Minibinder variants against a GRAM domain-containing protein

The target was a GRAM domain-containing protein from Pseudoalteromonas.

Target sequence: MTDMATISSMATVQCGVARADGRLWATVDTLHFTPFNTLLGLGPYQIDVADVIKVEQCLGKGAGLLPLTTQAIQITLKSNQTFKFILSEPESWVRWFNSISC

Starting binder sequence: NRTFTPEENADGIINFLRFFRKNGGNRKTVDMIKKLIDETNLQEAKEFLDMMIFMKKNFPKLMSPLILEILRYSYKRYKALQ

In silico complex, binder last:
Amino acid sequence: MTDMATISSMATVQCGVARADGRLWATVDTLHFTPFNTLLGLGPYQIDVADVIKVEQCLGKGAGLLPLTTQAIQITLKSNQTFKFILSEPESWVRWFNSISC
Amino acid sequence: NRTFTPEENADGIINFLRFFRKNGGNRKTVDMIKKLIDETNLQEAKEFLDMMIFMKKNFPKLMSPLILEILRYSYKRYKALQ
């Protein structure tokens, strides 16, 4: 069966002081981040949706601490690992996760 | 908890310097950044400190007295959180 994306956004992943642009997209069972440029080594990421315990809006930061935007999400896994993505409609991703959490 | 590559640190430095210069690059900018450093947790403090150390080592010409003060303040923050 071919997986179909249920939500997709242009996004910038934040990892510590560094950021990389790419696309964040989800299928029924997998969340994907595909970087446009692999120079920084930030991605690709494939996250089992079953491992995600919450998706919430957060601050997008430069150099790890400088406030740049409120348009970001943090994804928290069962392992306590987190991923942060700057994107234009964080509420859509929060609603997406809430809709699949039953 | 993680060690960043030279490329990752360089990206952080570029964004730090852009912020610093956009805000005037003066005493008020330093004080603003110190307040932001005061709000960091242990992981954030270590990551920022490591980036600042990388900048001092690899781009010493960029280390003005004001930026050195930020480095010293970030070290103090990190030590206080341990």

All structures and binding effects were predicted by computation, and none was measured.

Candidate 1 was L36H/E47Y, and modeling suggested looser binding than for the starting design, the current lead. A leucine in the binder's second helix became a more polar histidine, and a glutamate in its third became a bulky tyrosine. Neither design could be placed reliably on the target, so contacts could not explain the difference.

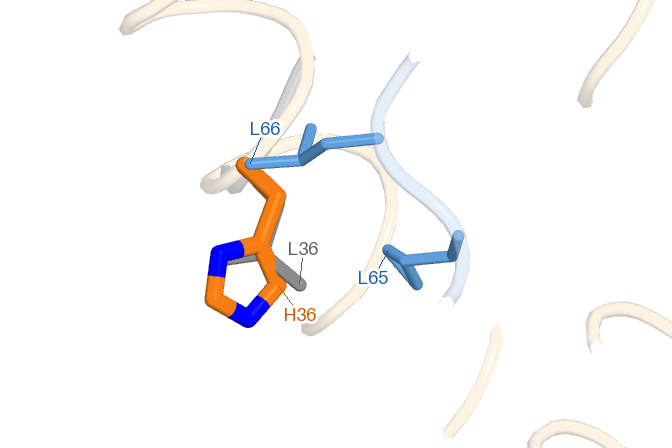
L36H near target Leu65 and Leu66, with the earlier binder overlaid on the new pose, the old side chain gray, the new one orange and target residues blue. In every panel, a dashed line is a polar contact in that particular model; the text follows the consensus of the predictions, so the two can differ.

Candidate 2, F16M/L36I, gave an interface predicted to be less stable. Both replacements, in the binder's first and second helices, kept a hydrophobic side chain but changed its shape. Shape may therefore have mattered, though the uncertain binding geometry left this open.

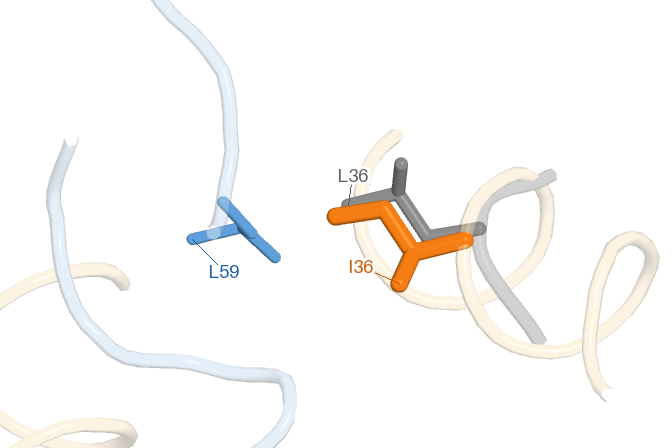
L36I near target Leu59, with the earlier binder overlaid on the new pose.

Candidate 3 carried L36E alone, and its computed binding was weaker than the current lead's. No dependable contacts were available. A carboxylate is costly to bury, which could account for the result if this second-helix position needed to sit away from water.

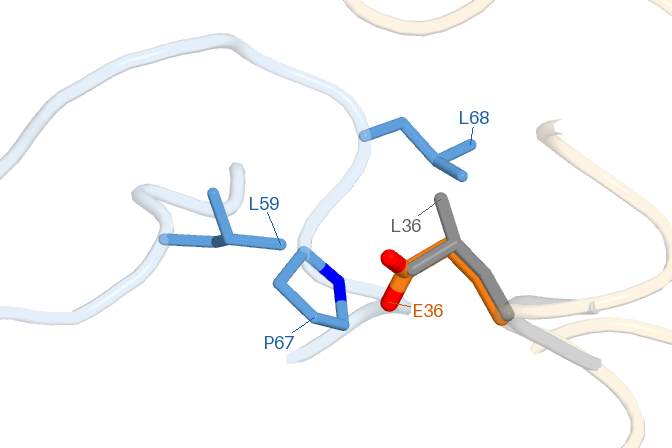
L36E with target Leu59, Pro67 and Leu68, the earlier binder superimposed on the new pose.

Candidate 4 was F19D, which the models suggested would loosen binding. A large aromatic ring on the binder's first helix gave way to a short, charged side chain. Lost hydrophobic surface was a possible cause, but the binder's placement remained uncertain.

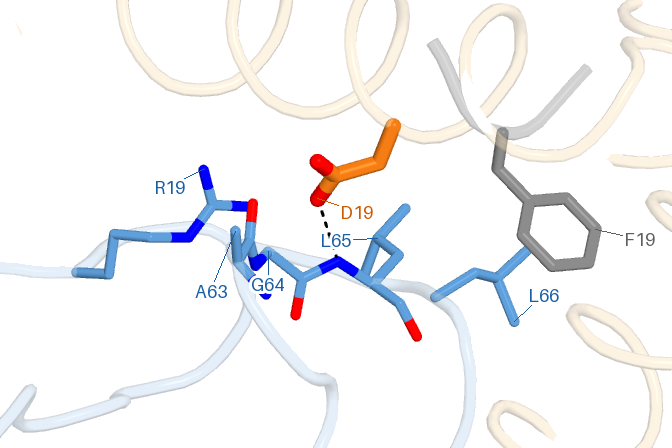
F19D with target Arg19, Ala63, Gly64, Leu65 and Leu66.

After D11S, in candidate 5, the modeled interface was plausibly less stable. Serine removed a negative charge from the binder's first helix and left a smaller side chain. Without a trustworthy complex, the effects of charge and size could not be separated.

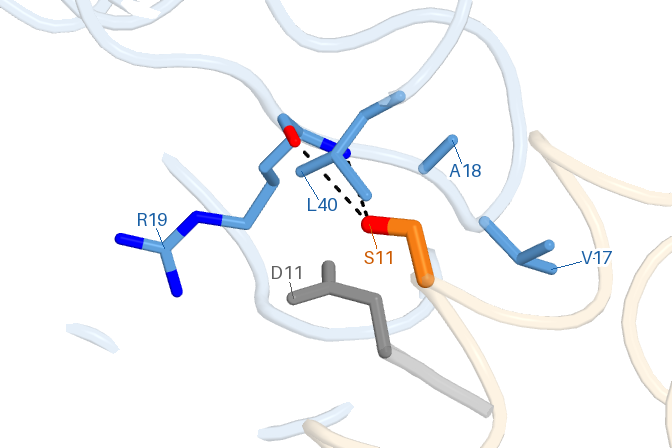
D11S with target Val17, Ala18, Arg19 and Leu40.

Candidate 6, E8Q/F16M, was predicted to bind more weakly than the current lead. The binder's first helix lost both a charge and an aromatic ring, and its position on the target stayed unresolved. F16M had now appeared in two unfavorable pairs, but neither isolated its effect.

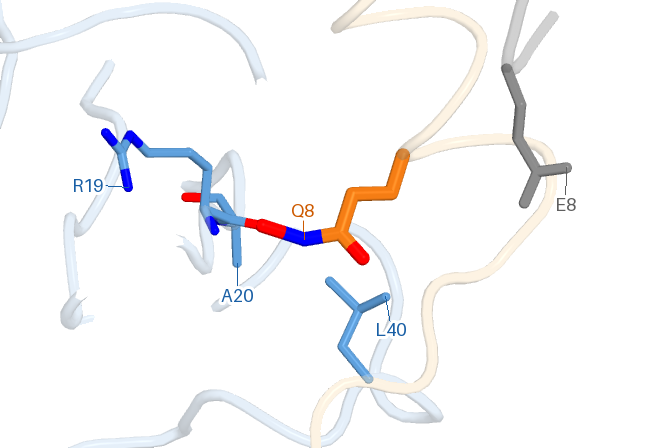
E8Q near target Arg19, Ala20 and Leu40, with the earlier binder overlaid on the new pose.

For candidate 7, N15L, modeling pointed to looser binding. Leucine is close to asparagine in size, but its side chain cannot form hydrogen bonds. This first-helix position may have preferred a polar group, although there were no reliable contacts to confirm it.

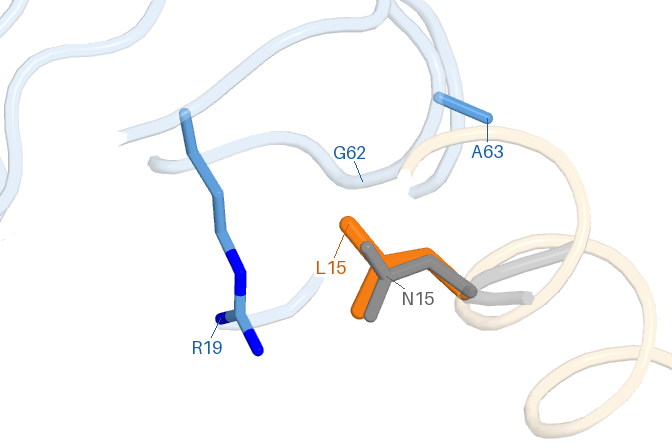
N15L with target Arg19, Gly62 and Ala63.

Candidate 8 combined F19A/L36Y, and its interface was expected to be less stable. The pair took an aromatic ring from the binder's first helix and added one to its second. Either could have upset packing, and the model was too uncertain to say which.

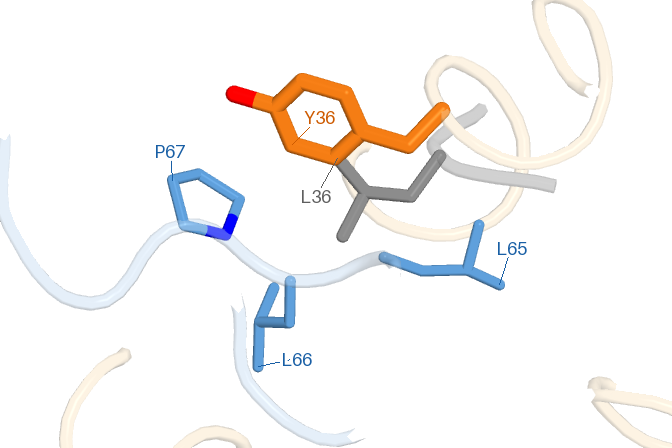
L36Y with target Leu65, Leu66 and Pro67.

Candidate 9, I33L/M51A, came out weaker in predicted binding. It altered side-chain branching in the binder's second helix and cut a long hydrophobic side chain in the third to a methyl group. No clear binding mode emerged to explain this, and the starting design remained the current lead.

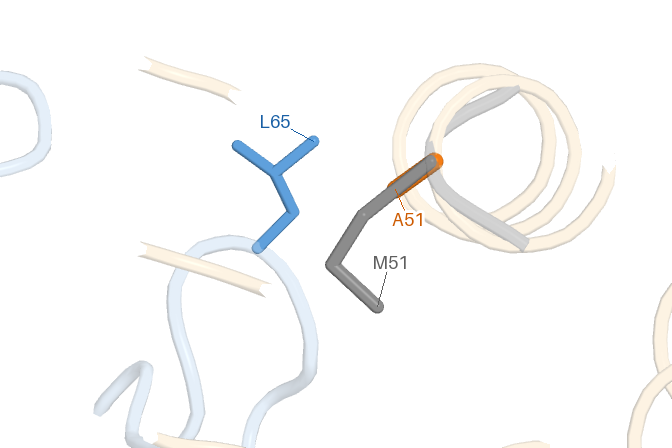
M51A near target Leu65, with the earlier binder superimposed on the new pose.

Candidate 10 carried E8Q alone, and the modeled complex suggested tighter binding. The binder now took a well-defined position, with Gln8 of its first helix resting against target Ala18 and Leu40 and hydrogen bonding to the Leu40 backbone. A neutral amide probably suited these nonpolar neighbors better than a carboxylate, and it can also donate a hydrogen bond. By comparison, F16M looked like the liability in candidate 6. E8Q was carried forward.

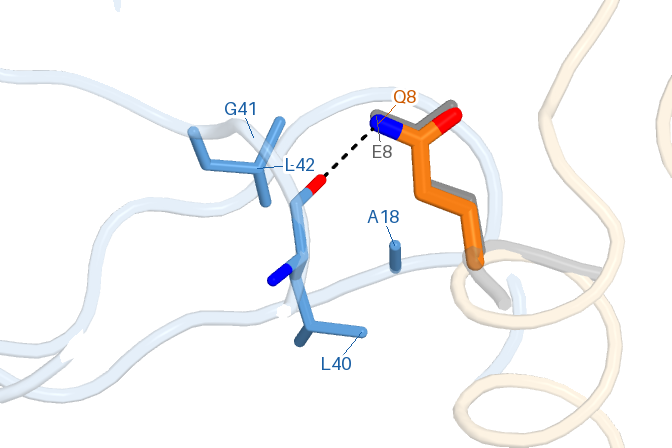
E8Q with target Ala18, Leu40, Gly41 and Leu42.

Candidate 11 added E47K, and the predicted interface was far less stable. Binder Glu47, on the third helix, had only grazed target Gly16 and Val17, yet with lysine the binder could no longer be placed reliably. Charge reversal may have disturbed the local electrostatics, but such light contacts did not explain so large a loss.

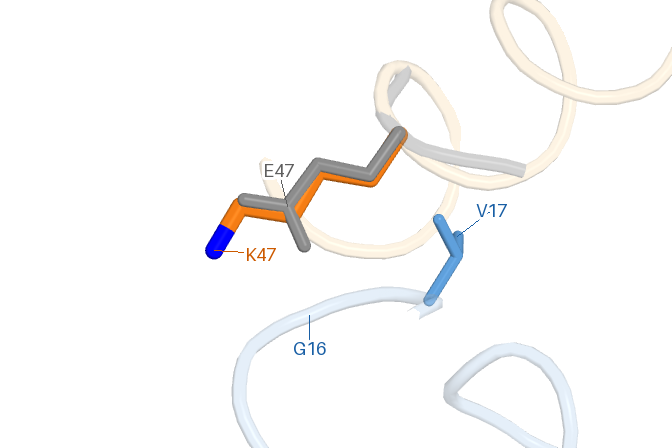
E47K near target Gly16 and Val17, with the variant overlaid on the earlier design's pose.

Candidate 12, N9L, was about equivalent to the current lead in computed binding. At this first-helix position, asparagine and leucine alike only brushed target Val17, so the added hydrophobic surface apparently found little to cover. The replacement was not kept.

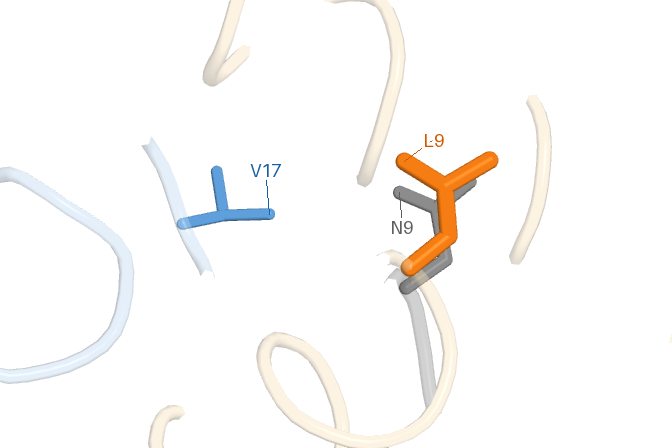
N9L beside target Val17.

Candidate 13 was Q8F, and modeling suggested that it loosened binding. Binder Gln8 had lain against target Ala18 and Leu40, whereas the phenylalanine variant had no settled placement. The ring could not supply the hydrogen bond to the target's Leu40 backbone and may also have been too bulky. Being uncharged was apparently not enough here.

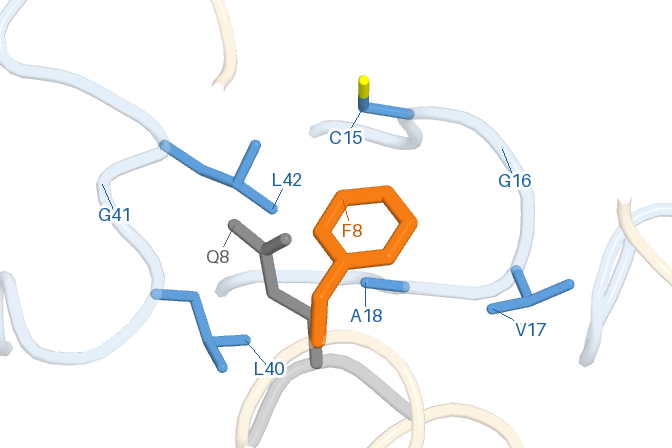
Q8F with target Cys15 through Ala18 and Leu40 through Leu42.

With N15D/M51I, candidate 14 had a modeled interface that was plausibly more stable. On the binder's first helix, Asn15 had hydrogen bonded to target Arg19; Asp15 formed a salt bridge with that arginine and also lay against target Gly62. On the third helix, binder Ile51 met target Val17 and Ala63, as methionine had. Elsewhere, binder Phe4 exchanged contact with target Gly16 for Val17 and Ala18. Binder Asp11 came to rest against target Arg19, losing its hydrogen bond to that residue's backbone and its contact with target Leu40. The charge pair was an appealing explanation, but neither replacement was tested alone. Both joined the current lead.

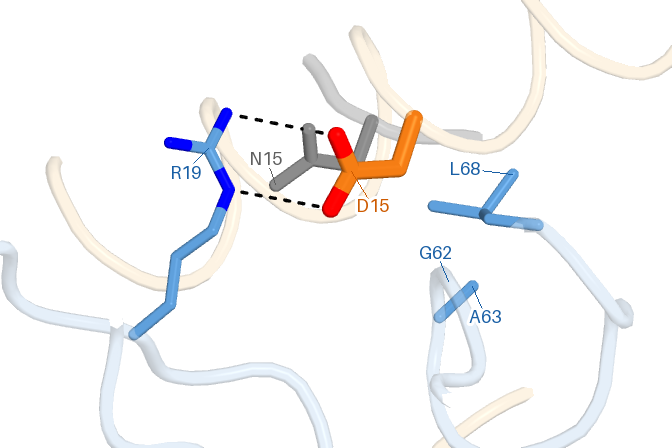
N15D with target Arg19, Gly62, Ala63 and Leu68.

Candidate 15, N9Y/I33Y, was far weaker than the current lead in predicted binding. Binder Asn9 had skimmed target Val17, and binder Ile33, on the second helix, had sat against target Leu66. With both tyrosines, the binding geometry became uncertain. Crowding near target Leu66 was one possible cause, though either ring could have been responsible.

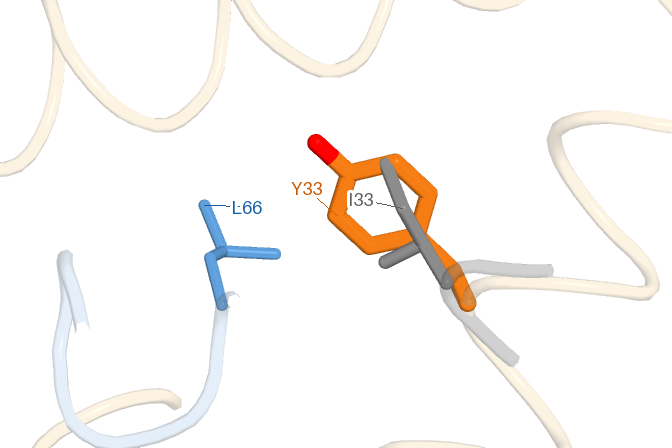
I33Y beside target Leu66.

Candidate 16 was E47D, and the modeled complex suggested much looser binding. The shorter side chain kept its charge and its glancing contact with target Gly16 and Val17. Binder Leu36 gained contact with target Leu65, while binder Ile51 lost target Ala63. These small shifts did not explain the size of the drop. Since lysine had also fared badly, both the length and the charge of glutamate may have mattered.

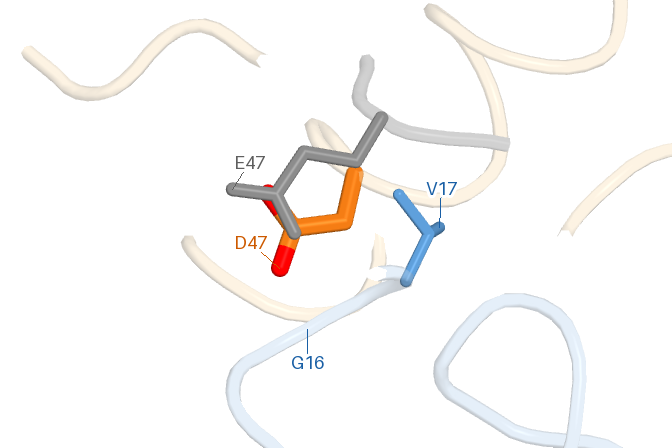
E47D with target Gly16 and Val17.

After D11T, in candidate 17, the interface was predicted to be far more stable. Binder Thr11, on the first helix, kept the packing that aspartate had made with target Arg19 and added a hydrogen bond to its backbone. Next door, binder Gly12 gained a backbone-to-backbone hydrogen bond with target Val17. Contacts from binder Arg2 to target Cys15 and from binder Ile51 to target Ala63 disappeared, so neither seemed essential. Threonine may have seated the helix better against the target backbone. Serine had been unfavorable here, which hinted that the extra methyl group mattered, although serine was tried in a different background. D11T was carried forward.

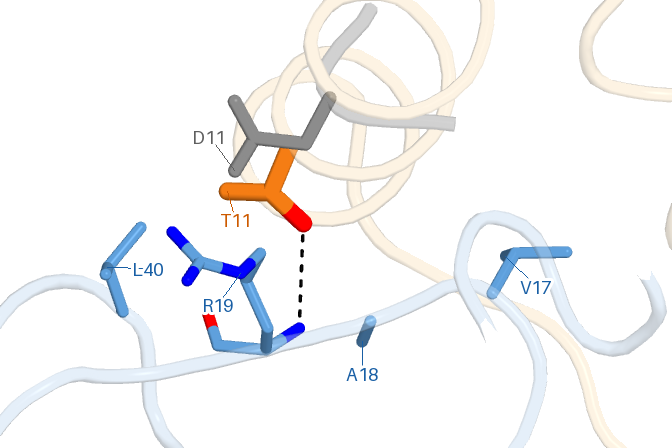
D11T with target Val17, Ala18, Arg19 and Leu40.

Candidate 18, F4L/I33T, had far weaker computed binding than the current lead. Phe4, in a binder loop, had covered target Cys15, Val17 and Ala18, but leucine reached only Val17. Binder Thr33 scarcely met target Leu66, against which isoleucine had packed. The hydrogen bonds from binder Gln8, Thr11 and Gly12 to the target backbone were also lost. New ones formed from binder Arg2 and Glu47 to the backbones of target Cys15 and Val17, respectively, and binder Asp15 met target Leu68, apparently without compensating. Reduced hydrophobic bulk at either site may have let the binder shift.

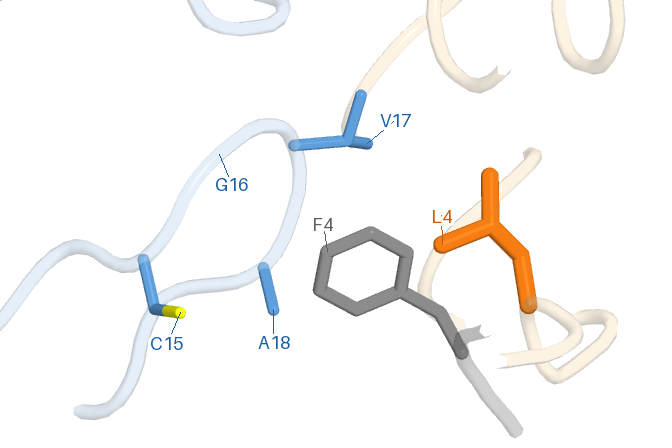
F4L with target Cys15, Gly16, Val17 and Ala18.

For candidate 19, F19Y/E44F, the modeled complex suggested looser binding. Binder Tyr19 lay across target Leu66, Pro67 and Leu68, just as phenylalanine had. On the third helix, binder Glu44 had grazed target Gly64, while Phe44 made no lasting contact. A hydroxyl beside a nonpolar patch or an unpartnered ring could have been costly, but the contacts did not settle the cause. Neither replacement was kept.

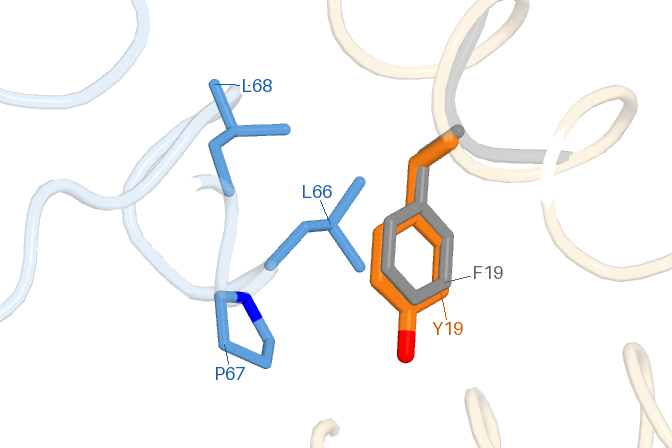
F19Y with target Leu66, Pro67 and Leu68.

The best design overall was candidate 17, which carried E8Q/D11T/N15D/M51I. It was predicted to bind far better than the starting design, and its interface was modeled with confidence.

Final binder sequence: NRTFTPEQNATGIIDFLRFFRKNGGNRKTVDMIKKLIDETNLQEAKEFLDIMIFMKKNFPKLMSPLILEILRYSYKRYKALQ

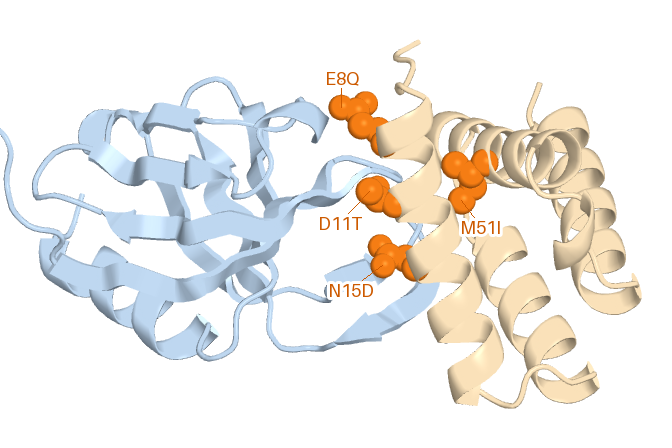
The whole final complex, with the target pale blue, the binder pale orange and the side chains that differ from the start shown as orange spheres.

Against this target, the predictions favored a first helix with closely matched polar groups. Binder position 8 favored a neutral amide that reached the backbone of target Leu40, and position 11 a threonine against target Arg19. Binder Gly12 bonded to the backbone of target Val17. Binder Asp15 paired with the charge of target Arg19, although its predicted benefit was seen only together with M51I. Binder Arg18 left a like charge near that same arginine, and no alternative was tried.

The favored design surrounded these groups with hydrophobic side chains. Binder Phe4 and Ile51 met target Val17, while binder Phe16, Phe19, Ile33 and Leu36 gathered around target Leu66 and its neighbors. Binder Ile37, Thr40 and Phe48, none of which was varied, covered target Leu65. The predictions argued against an acid at binder position 19 or 36, phenylalanine at 8, serine at 11, leucine at 15, methionine at 16, and lysine or aspartate in place of Glu47. Less certainly, because the evidence came from pairs, they also favored keeping the ring at binder position 4 and isoleucine at 33.